The target is ribosome hibernation promoting factor from Phycisphaerales.

Target sequence: MDITITGRHLEITPAIREYAEKRVGKLSRYYNRLQGITVVADKSDPRHYEVEIKITADRTEPFISKVQAEDLYAGIDQVVDKLERQLTDHKEIVRNHKGKAPMSGG

Starting binder sequence: ESEELLEMINAFLNELIEVLDEVDNKEIRSIIRSFMRSLHKIEQKLAAAIANKRSDEELERNLEEKLKRYKKEFEEVRKKIKR

A model of the two together, with the target as the first chain:
């Protein structure tokens, strides 16, 4: 699984890269057919960050979410949250031949 | 010196990221994110100054003082996280 992190109008430092990688890397727990994740952090508007994450996966359309946030790290969290929901919903459709384990709610 | 300071800021951010992975308490997580926001702003200022060759001793000293203050404040928070 390849993770690409791009900054527009901000420096992608090692700390930002590590944070984004840790957060988006956990998305593979929700759907193991992920091929790539692209994170774009944009600070073109000085009032907020715009964070977009696109996930490519086998045999399905890409999962894409975007948010605006005053805090870059919170923005990454929010987009990851949105994508977790999309991936969980998709995973349940694909695996809907057996009840899901109760632990998936924890 | 500016590069050293930038490395120190990155190391502190990495430490905060690791702590954030270990903590579920909403209040503590919010405090950690506040430190990360403050460090992110300092890091962006310093990285931009280095890239534009506009870094000077006054900027470095001001940011270093902020970094030391944030580290001291975080050490107090870290004590609350320990059990």
């Amino acid at each position: 699984m390849d993770i690409t992190i791009t900054g527009r109008h901000l420096e992608i430092t090692p700390a930002i890269r590590e944070y984004a990688e840790k957060r988006v890397g956990k998305l593979s727990r929700y759907y193991n057919r992920l091929q790539g994740i692209t994170v774009v952090a944009d600070k073109s508007d000085p009032r907020h960050y715009e964070v977009e994450i696109k996930i490519t996966a086998d045999r399905t359309e890409p999962f894409i979410s975007k948010v605006q946030a005053e805090d870059l790290y919170a923005g990454i969290d929010q987009v990851v949250d949105k994508l977790e929901r999309q991936l969980t919903d998709h995973k349940e459709i694909v695996r809907n031949h057996k009840g899901k384990a109760p632990m998936s709610g924890g | 010196e500016s590069e050293e300071l930038l490395e120190m800021i990155n190391a502190f951010l990495n430490e905060l990221i690791e702590v954030l992975d270990e903590v579920d308490n909403k209040e503590i997580r919010s405090i950690i994110r506040s430190f990360m926001r403050s460090l992110h702003k300092i890091e962006q200022k310093l990285a931009a100054a280095i890239a534009n060759k506009r870094s000077d001793e006054e900027l470095e000293r001001n940011l270093e003082e902020k970094l030391k203050r944030y580290k001291k404040e975080f050490e107090e928070v870290r004590k609350k996280i320990k059990r």

Every effect described here rests on a computer model's assessment of the interface, so structures and outcomes alike are predicted, not measured.

Step 1. Asparagine 14, in the binder's first helix, only grazes the target's Ala15 and Glu18. Does mutating it to glutamine do anything to predicted binding?

Result: Yes, it strengthens it, and this variant becomes the working design. Gln14 rests against Ala15 and hydrogen-bonds to Glu18, while the binder's Asn10 and Ile17 also gain contacts with Ala15. The extra methylene probably brings the amide within reach of the target helix.

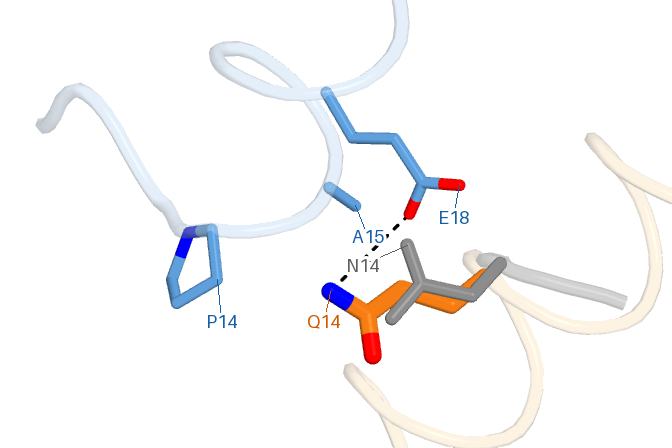
Asparagine 14 (old side chain, gray) to glutamine (new, orange), beside the target's Pro14, Ala15 and Glu18 (blue). Dashes in these pictures mark polar contacts in a single prediction; the text goes by what most predictions agree on, which may be fewer bonds.

Step 2. Arginine 37, in the second helix, forms a salt bridge with the target's Asp71, while loop serine 55 has no regular contact. With arginine 37 changed to glutamine and serine 55 to glutamate, where does predicted binding stand?

Result: Level with the working design, so neither mutation is kept. Gln37 stays against Asp71 and hydrogen-bonds to the target's Tyr49 and Leu72 backbone, perhaps offsetting the lost salt bridge. Glu55 finds no steady partner.

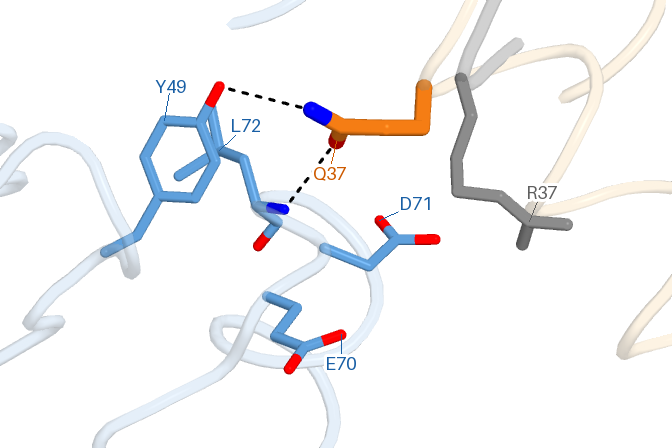
Arginine 37 to glutamine, with the target's Tyr49, Asp71 and Leu72.

Step 3. Asparagine 10, in the first helix, lies against the target's Pro14 and hydrogen-bonds to the Ala15 backbone. True or false: mutating it to isoleucine would cost predicted binding.

Result: True, a great deal, and the binder can no longer be placed reliably. Isoleucine's side chain cannot hydrogen-bond, which suggests this spot needs a polar group.

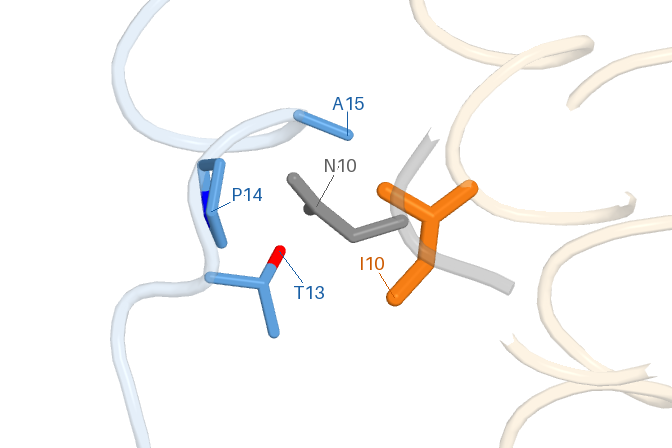
Asparagine 10 to isoleucine, with the target's Thr13, Pro14 and Ala15.

Step 4. Arginine 33, in the second helix, forms a salt bridge with the target's Asp77. Is predicted binding preserved, improved or reduced when it becomes tyrosine?

Result: Sharply reduced, with no trustworthy bound arrangement. Tyrosine gives up the charge pair, and in this design apparently nothing makes up for it.

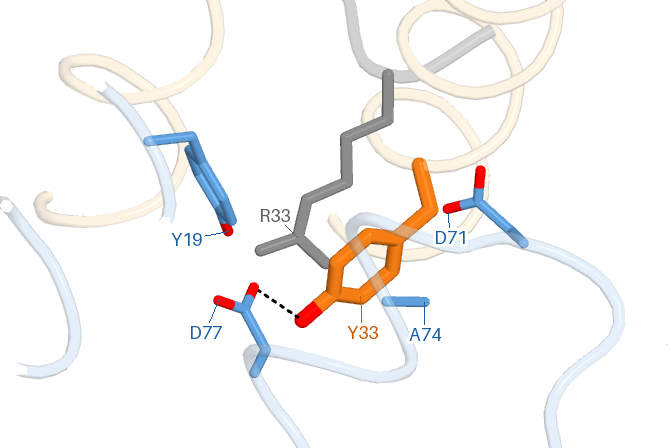
Arginine 33 to tyrosine, with the target's Ala74 and Asp77.

Step 5. The binder's glutamine 14 contacts the target's Ala15 and Glu18, and histidine 40, in the second helix, leans on and hydrogen-bonds to the target's Tyr49. Would glutamine 14 to arginine plus histidine 40 to aspartate be worth keeping?

Result: No, predicted binding declines steeply and the binder's placement becomes uncertain. Aspartate replaces a ring with a small charged group, plausibly a poor match for Tyr49, but either mutation could be responsible.

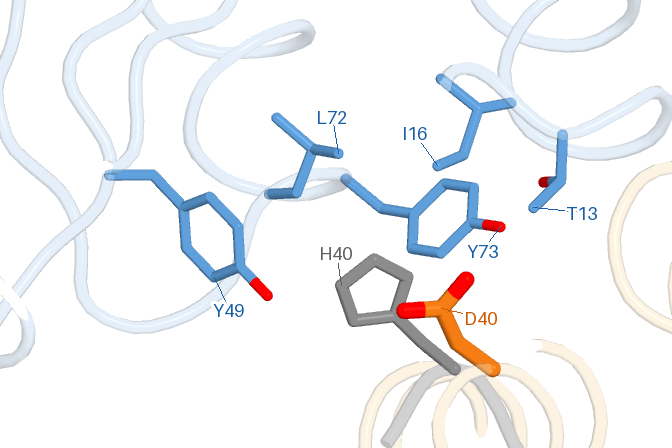
Histidine 40 to aspartate, with the target's Ile16, Tyr49, Leu72 and Tyr73.

Step 6. Alanine 51, in the second helix, has no consistent contact with the target. Does mutating it to glutamine affect predicted binding at all?

Result: Yes, it weakens it, and no dependable complex emerges. The contacts do not explain why.

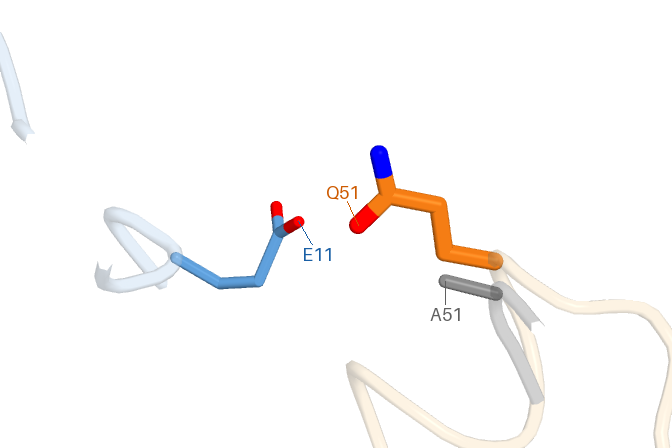
Alanine 51 to glutamine, with the target's Glu11.

Step 7. Leucine 6, in the first helix, has no steady target partner, while arginine 33 pairs with the target's Asp77. Where does a variant with leucine 6 to valine and arginine 33 to tyrosine stand?

Result: Far behind the working design in predicted binding, again without a reliable placement. The tyrosine alone did similar damage, and valine does not rescue it.

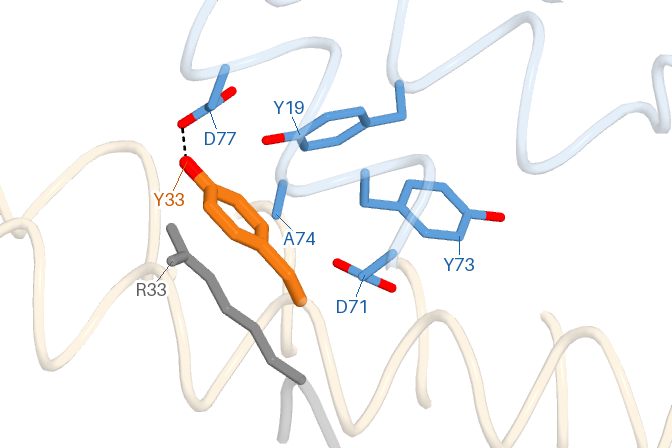
Arginine 33 to tyrosine, with the target's Tyr73, Ala74 and Asp77.

Step 8. Isoleucine 17, in the first helix, sits against the target's Ala15 and Tyr19, and arginine 33 still pairs with Asp77. True or false: isoleucine 17 to methionine together with arginine 33 to tyrosine would cost predicted binding.

Result: False; the predicted gain is large, and both mutations join the working design. Met17 stretches across the target's Tyr19, Lys22 and Arg23. Tyr33 lies against the target's Tyr73, Ala74 and Asp77, hydrogen-bonding to the last.

The first helix also changes partners: its Asn10 now hydrogen-bonds to the target's Glu18 and its Gln14 to Lys22, while contacts around Pro14 and Ala15 are lost. The long, flexible methionine may allow a shifted fit in which the previously harmful tyrosine can settle. Methionine is not tested alone, so the credit belongs to the pair.

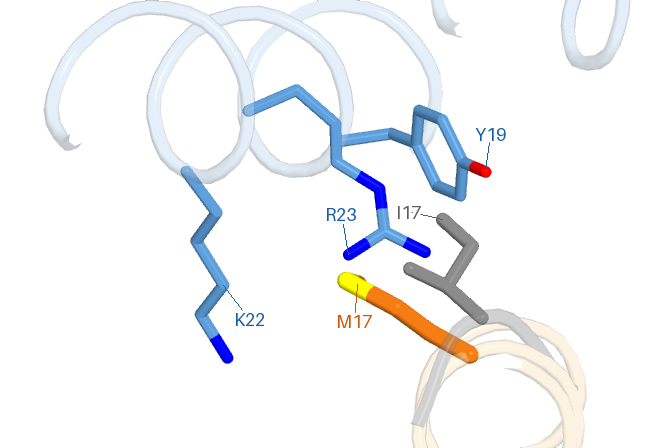
Isoleucine 17 to methionine, with the old binder laid onto the new pose beside the target's Tyr19, Lys22 and Arg23.

Step 9. The binder's glutamine 14 now touches the target's Glu18 and hydrogen-bonds to Lys22, while alanine 51 brushes Glu11. Is predicted binding preserved, improved or reduced by glutamine 14 to arginine with alanine 51 to glutamine?

Result: Greatly reduced. Arg14 forms a salt bridge with Glu18 but loses the bond to Lys22, and Gln51 still only brushes Glu11. The binder's Asn10 also loses its bond to Glu18, and its Glu43 loses contact with the target's Ile16 and Tyr73. Arginine may compete for Glu18 and repel Lys22, though its effect is not isolated.

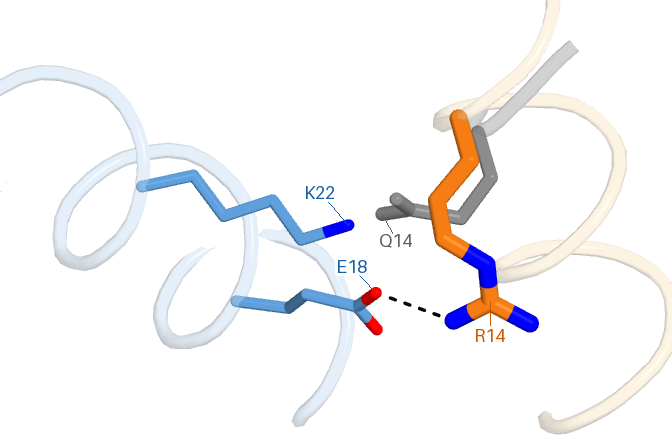
Glutamine 14 to arginine, with the target's Glu18 and Lys22.

Step 10. Methionine 36, in the second helix, nestles against the target's Tyr19 and Tyr73. Would mutating it to leucine be worth keeping?

Result: No, predicted binding declines. Leu36 touches both rings, but the binder's Leu13 leaves Tyr73 for the target's Ala15 and Glu18, and its Asn10 loses hold of those two. In this design, the branched side chain may disturb how the first helix sits.

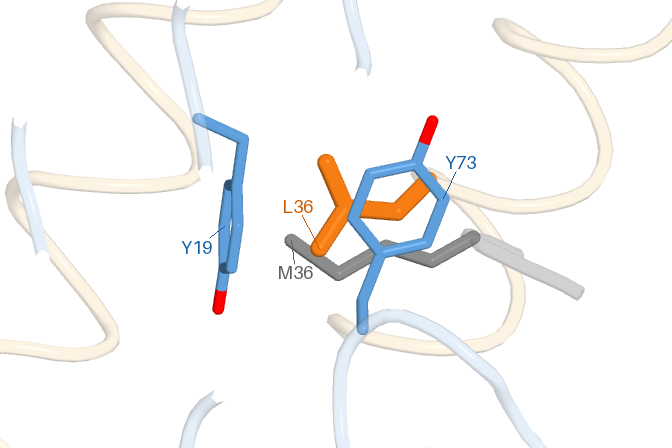
Methionine 36 to leucine, with the target's Tyr19 and Tyr73.

Step 11. Alanine 47, in the second helix, rests on Glu11 in a target loop. Does mutating it to valine do anything to predicted binding?

Result: Yes, it weakens it greatly. Val47 adds contact with the target's Thr13, but the binder's Gln44 loses its hydrogen bond to the Glu11 backbone and its Glu43 leaves Ile16. The added bulk probably props the helix away from the loop.

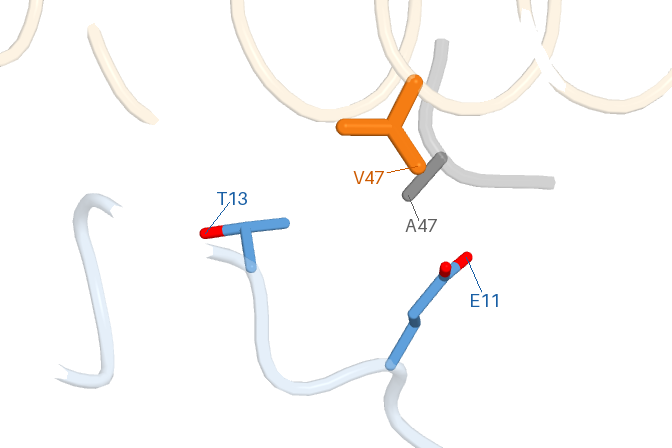
Alanine 47 to valine, with the target's Glu11 and Thr13.

Step 12. The binder's glutamine 14 contacts the target's Glu18 and Lys22, and alanine 47 contacts Glu11. Where does the variant stand if both become leucine?

Result: Behind the working design in predicted binding. Leu14 keeps Glu18 but cannot hydrogen-bond to Lys22, and Leu47 only skims Glu11 and the target's Thr13. The binder's Glu43 again leaves Ile16. Lost polarity, added bulk or both could be the cause.

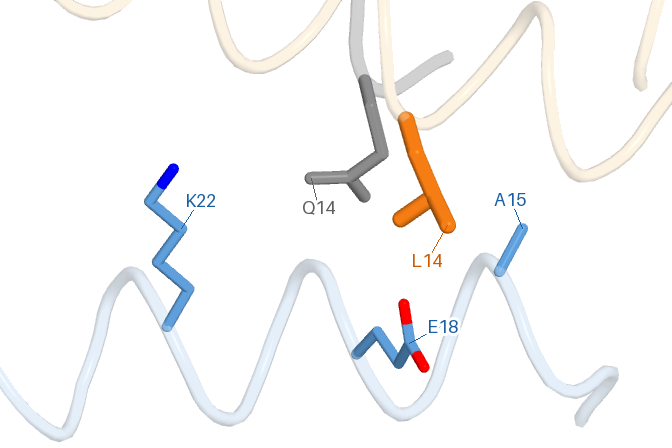
Glutamine 14 to leucine, with the target's Glu18 and Lys22.

Step 13. Glutamine 44, in the second helix, lies against the target's Glu11 and hydrogen-bonds to its backbone. True or false: mutating it to glutamate would cost predicted binding.

Result: True, heavily, leaving no credible bound arrangement. Glutamate has nearly the same shape, but it lacks the hydrogen-bond donor and brings negative charge beside Glu11, either of which could explain the loss.

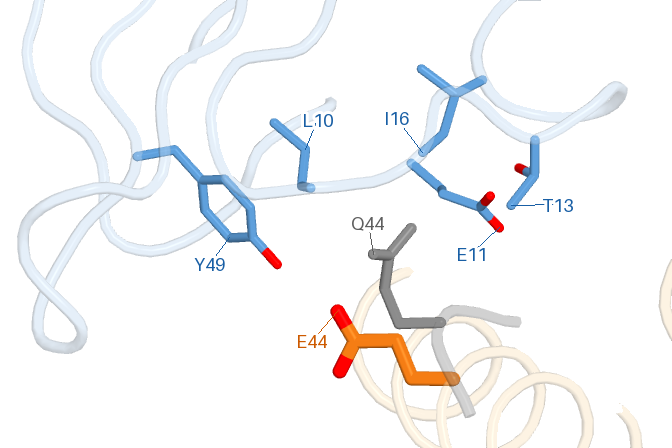
Glutamine 44 to glutamate, with the target's Leu10, Glu11 and Thr13.

Step 14. Leucine 13, in the first helix, touches the target's Tyr73, and alanine 51 grazes Glu11. Is predicted binding preserved, improved or reduced after leucine 13 to valine and alanine 51 to glutamine?

Result: Improved, and both enter the working design. Val13 touches the target's Ala15 as well as Tyr73, and the binder's Asn10 regains Pro14. Gln51 remains at the fringe. The smaller valine may let the helix sit closer, but it is not tested separately.

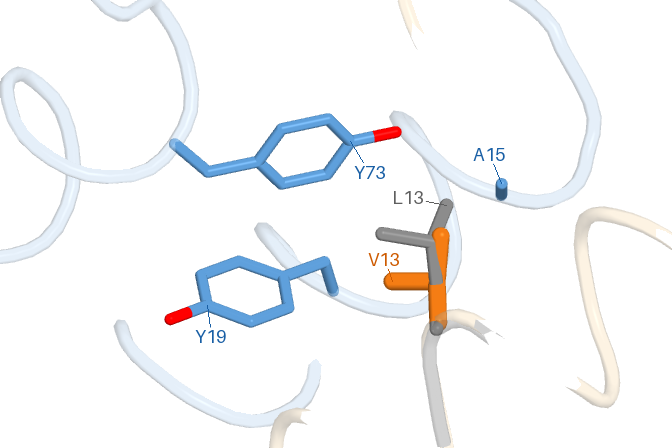
Leucine 13 to valine, with the target's Ala15, Tyr19 and Tyr73.

Step 15. The binder's methionine 36 still contacts the target's Tyr19 and Tyr73. Would mutating it to leucine be worth keeping in this updated design?

Result: Not especially; predicted binding hardly changes, and methionine stays. Leu36 touches only Tyr73, and the binder's Asn10 loses Pro14. Perhaps valine at position 13 leaves more room for a mutation that was costly before.

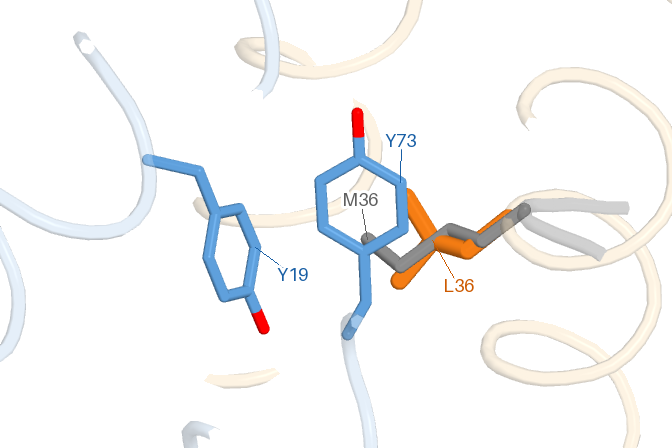
Methionine 36 to leucine, beside the target's Tyr19 and Tyr73.

Step 16. The binder's methionine 36 touches those same tyrosines, while histidine 40 rests on the target's Tyr49 and Leu72 and hydrogen-bonds to Tyr49. Does methionine 36 to leucine with histidine 40 to phenylalanine do anything to predicted binding?

Result: Not really, and neither is kept. Leu36 behaves as in step 15. Phe40 gives up the hydrogen bond but spreads across the target's Ile16, Tyr49, Leu72 and Tyr73, so wider nonpolar contact appears to compensate.

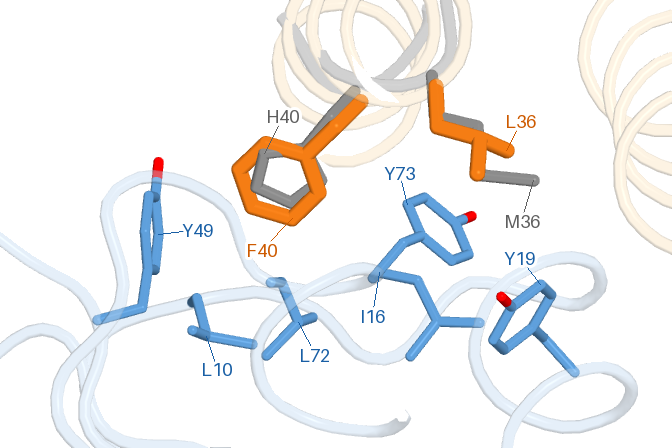
Histidine 40 to phenylalanine and methionine 36 to leucine, with the target's Ile16, Tyr19, Tyr49, Leu72 and Tyr73.

The best design overall comes from step 14 and carries Val13, Gln14, Met17, Tyr33 and Gln51. Its interface is modelled with confidence, and its predicted binding is far better than the starting binder's.

Final binder sequence: ESEELLEMINAFVQELMEVLDEVDNKEIRSIIYSFMRSLHKIEQKLAAAIQNKRSDEELERNLEEKLKRYKKEFEEVRKKIKR

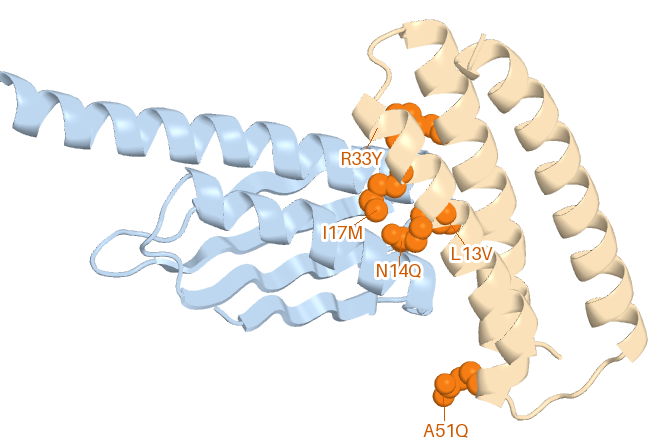
The final complex, with the target pale blue, the binder pale orange and the side chains that differ from the start as orange spheres.

For this target, the predictions favor a nonpolar core with well-matched polar edges. Binder Val13, Met17 and Met36 cover the area around the target's Tyr19 and Tyr73. Tyr33 suits the target's Ala74 and Asp77 when accompanied by Met17, and position 40 accepts a ring, histidine or phenylalanine, against Tyr49.

At the edges, the predictions favor neutral amides at binder positions 10, 14 and 44, bonding to the target's Glu18, Lys22 and Glu11 backbone respectively, and a small alanine at 47. Binder Asp21 pairs with the target's Arg23 and Lys26, and binder Glu43 bonds to Thr13 and Tyr73, though neither is varied. Binder Arg37 pairs with Asp71, but glutamine seems able to stand in.

The predictions argue against isoleucine at binder position 10, negative charge at 44, bulk at 47 and tyrosine at 33 without Met17. Arginine or leucine at 14 and aspartate at 40 are also suspect, although each appears only alongside another mutation.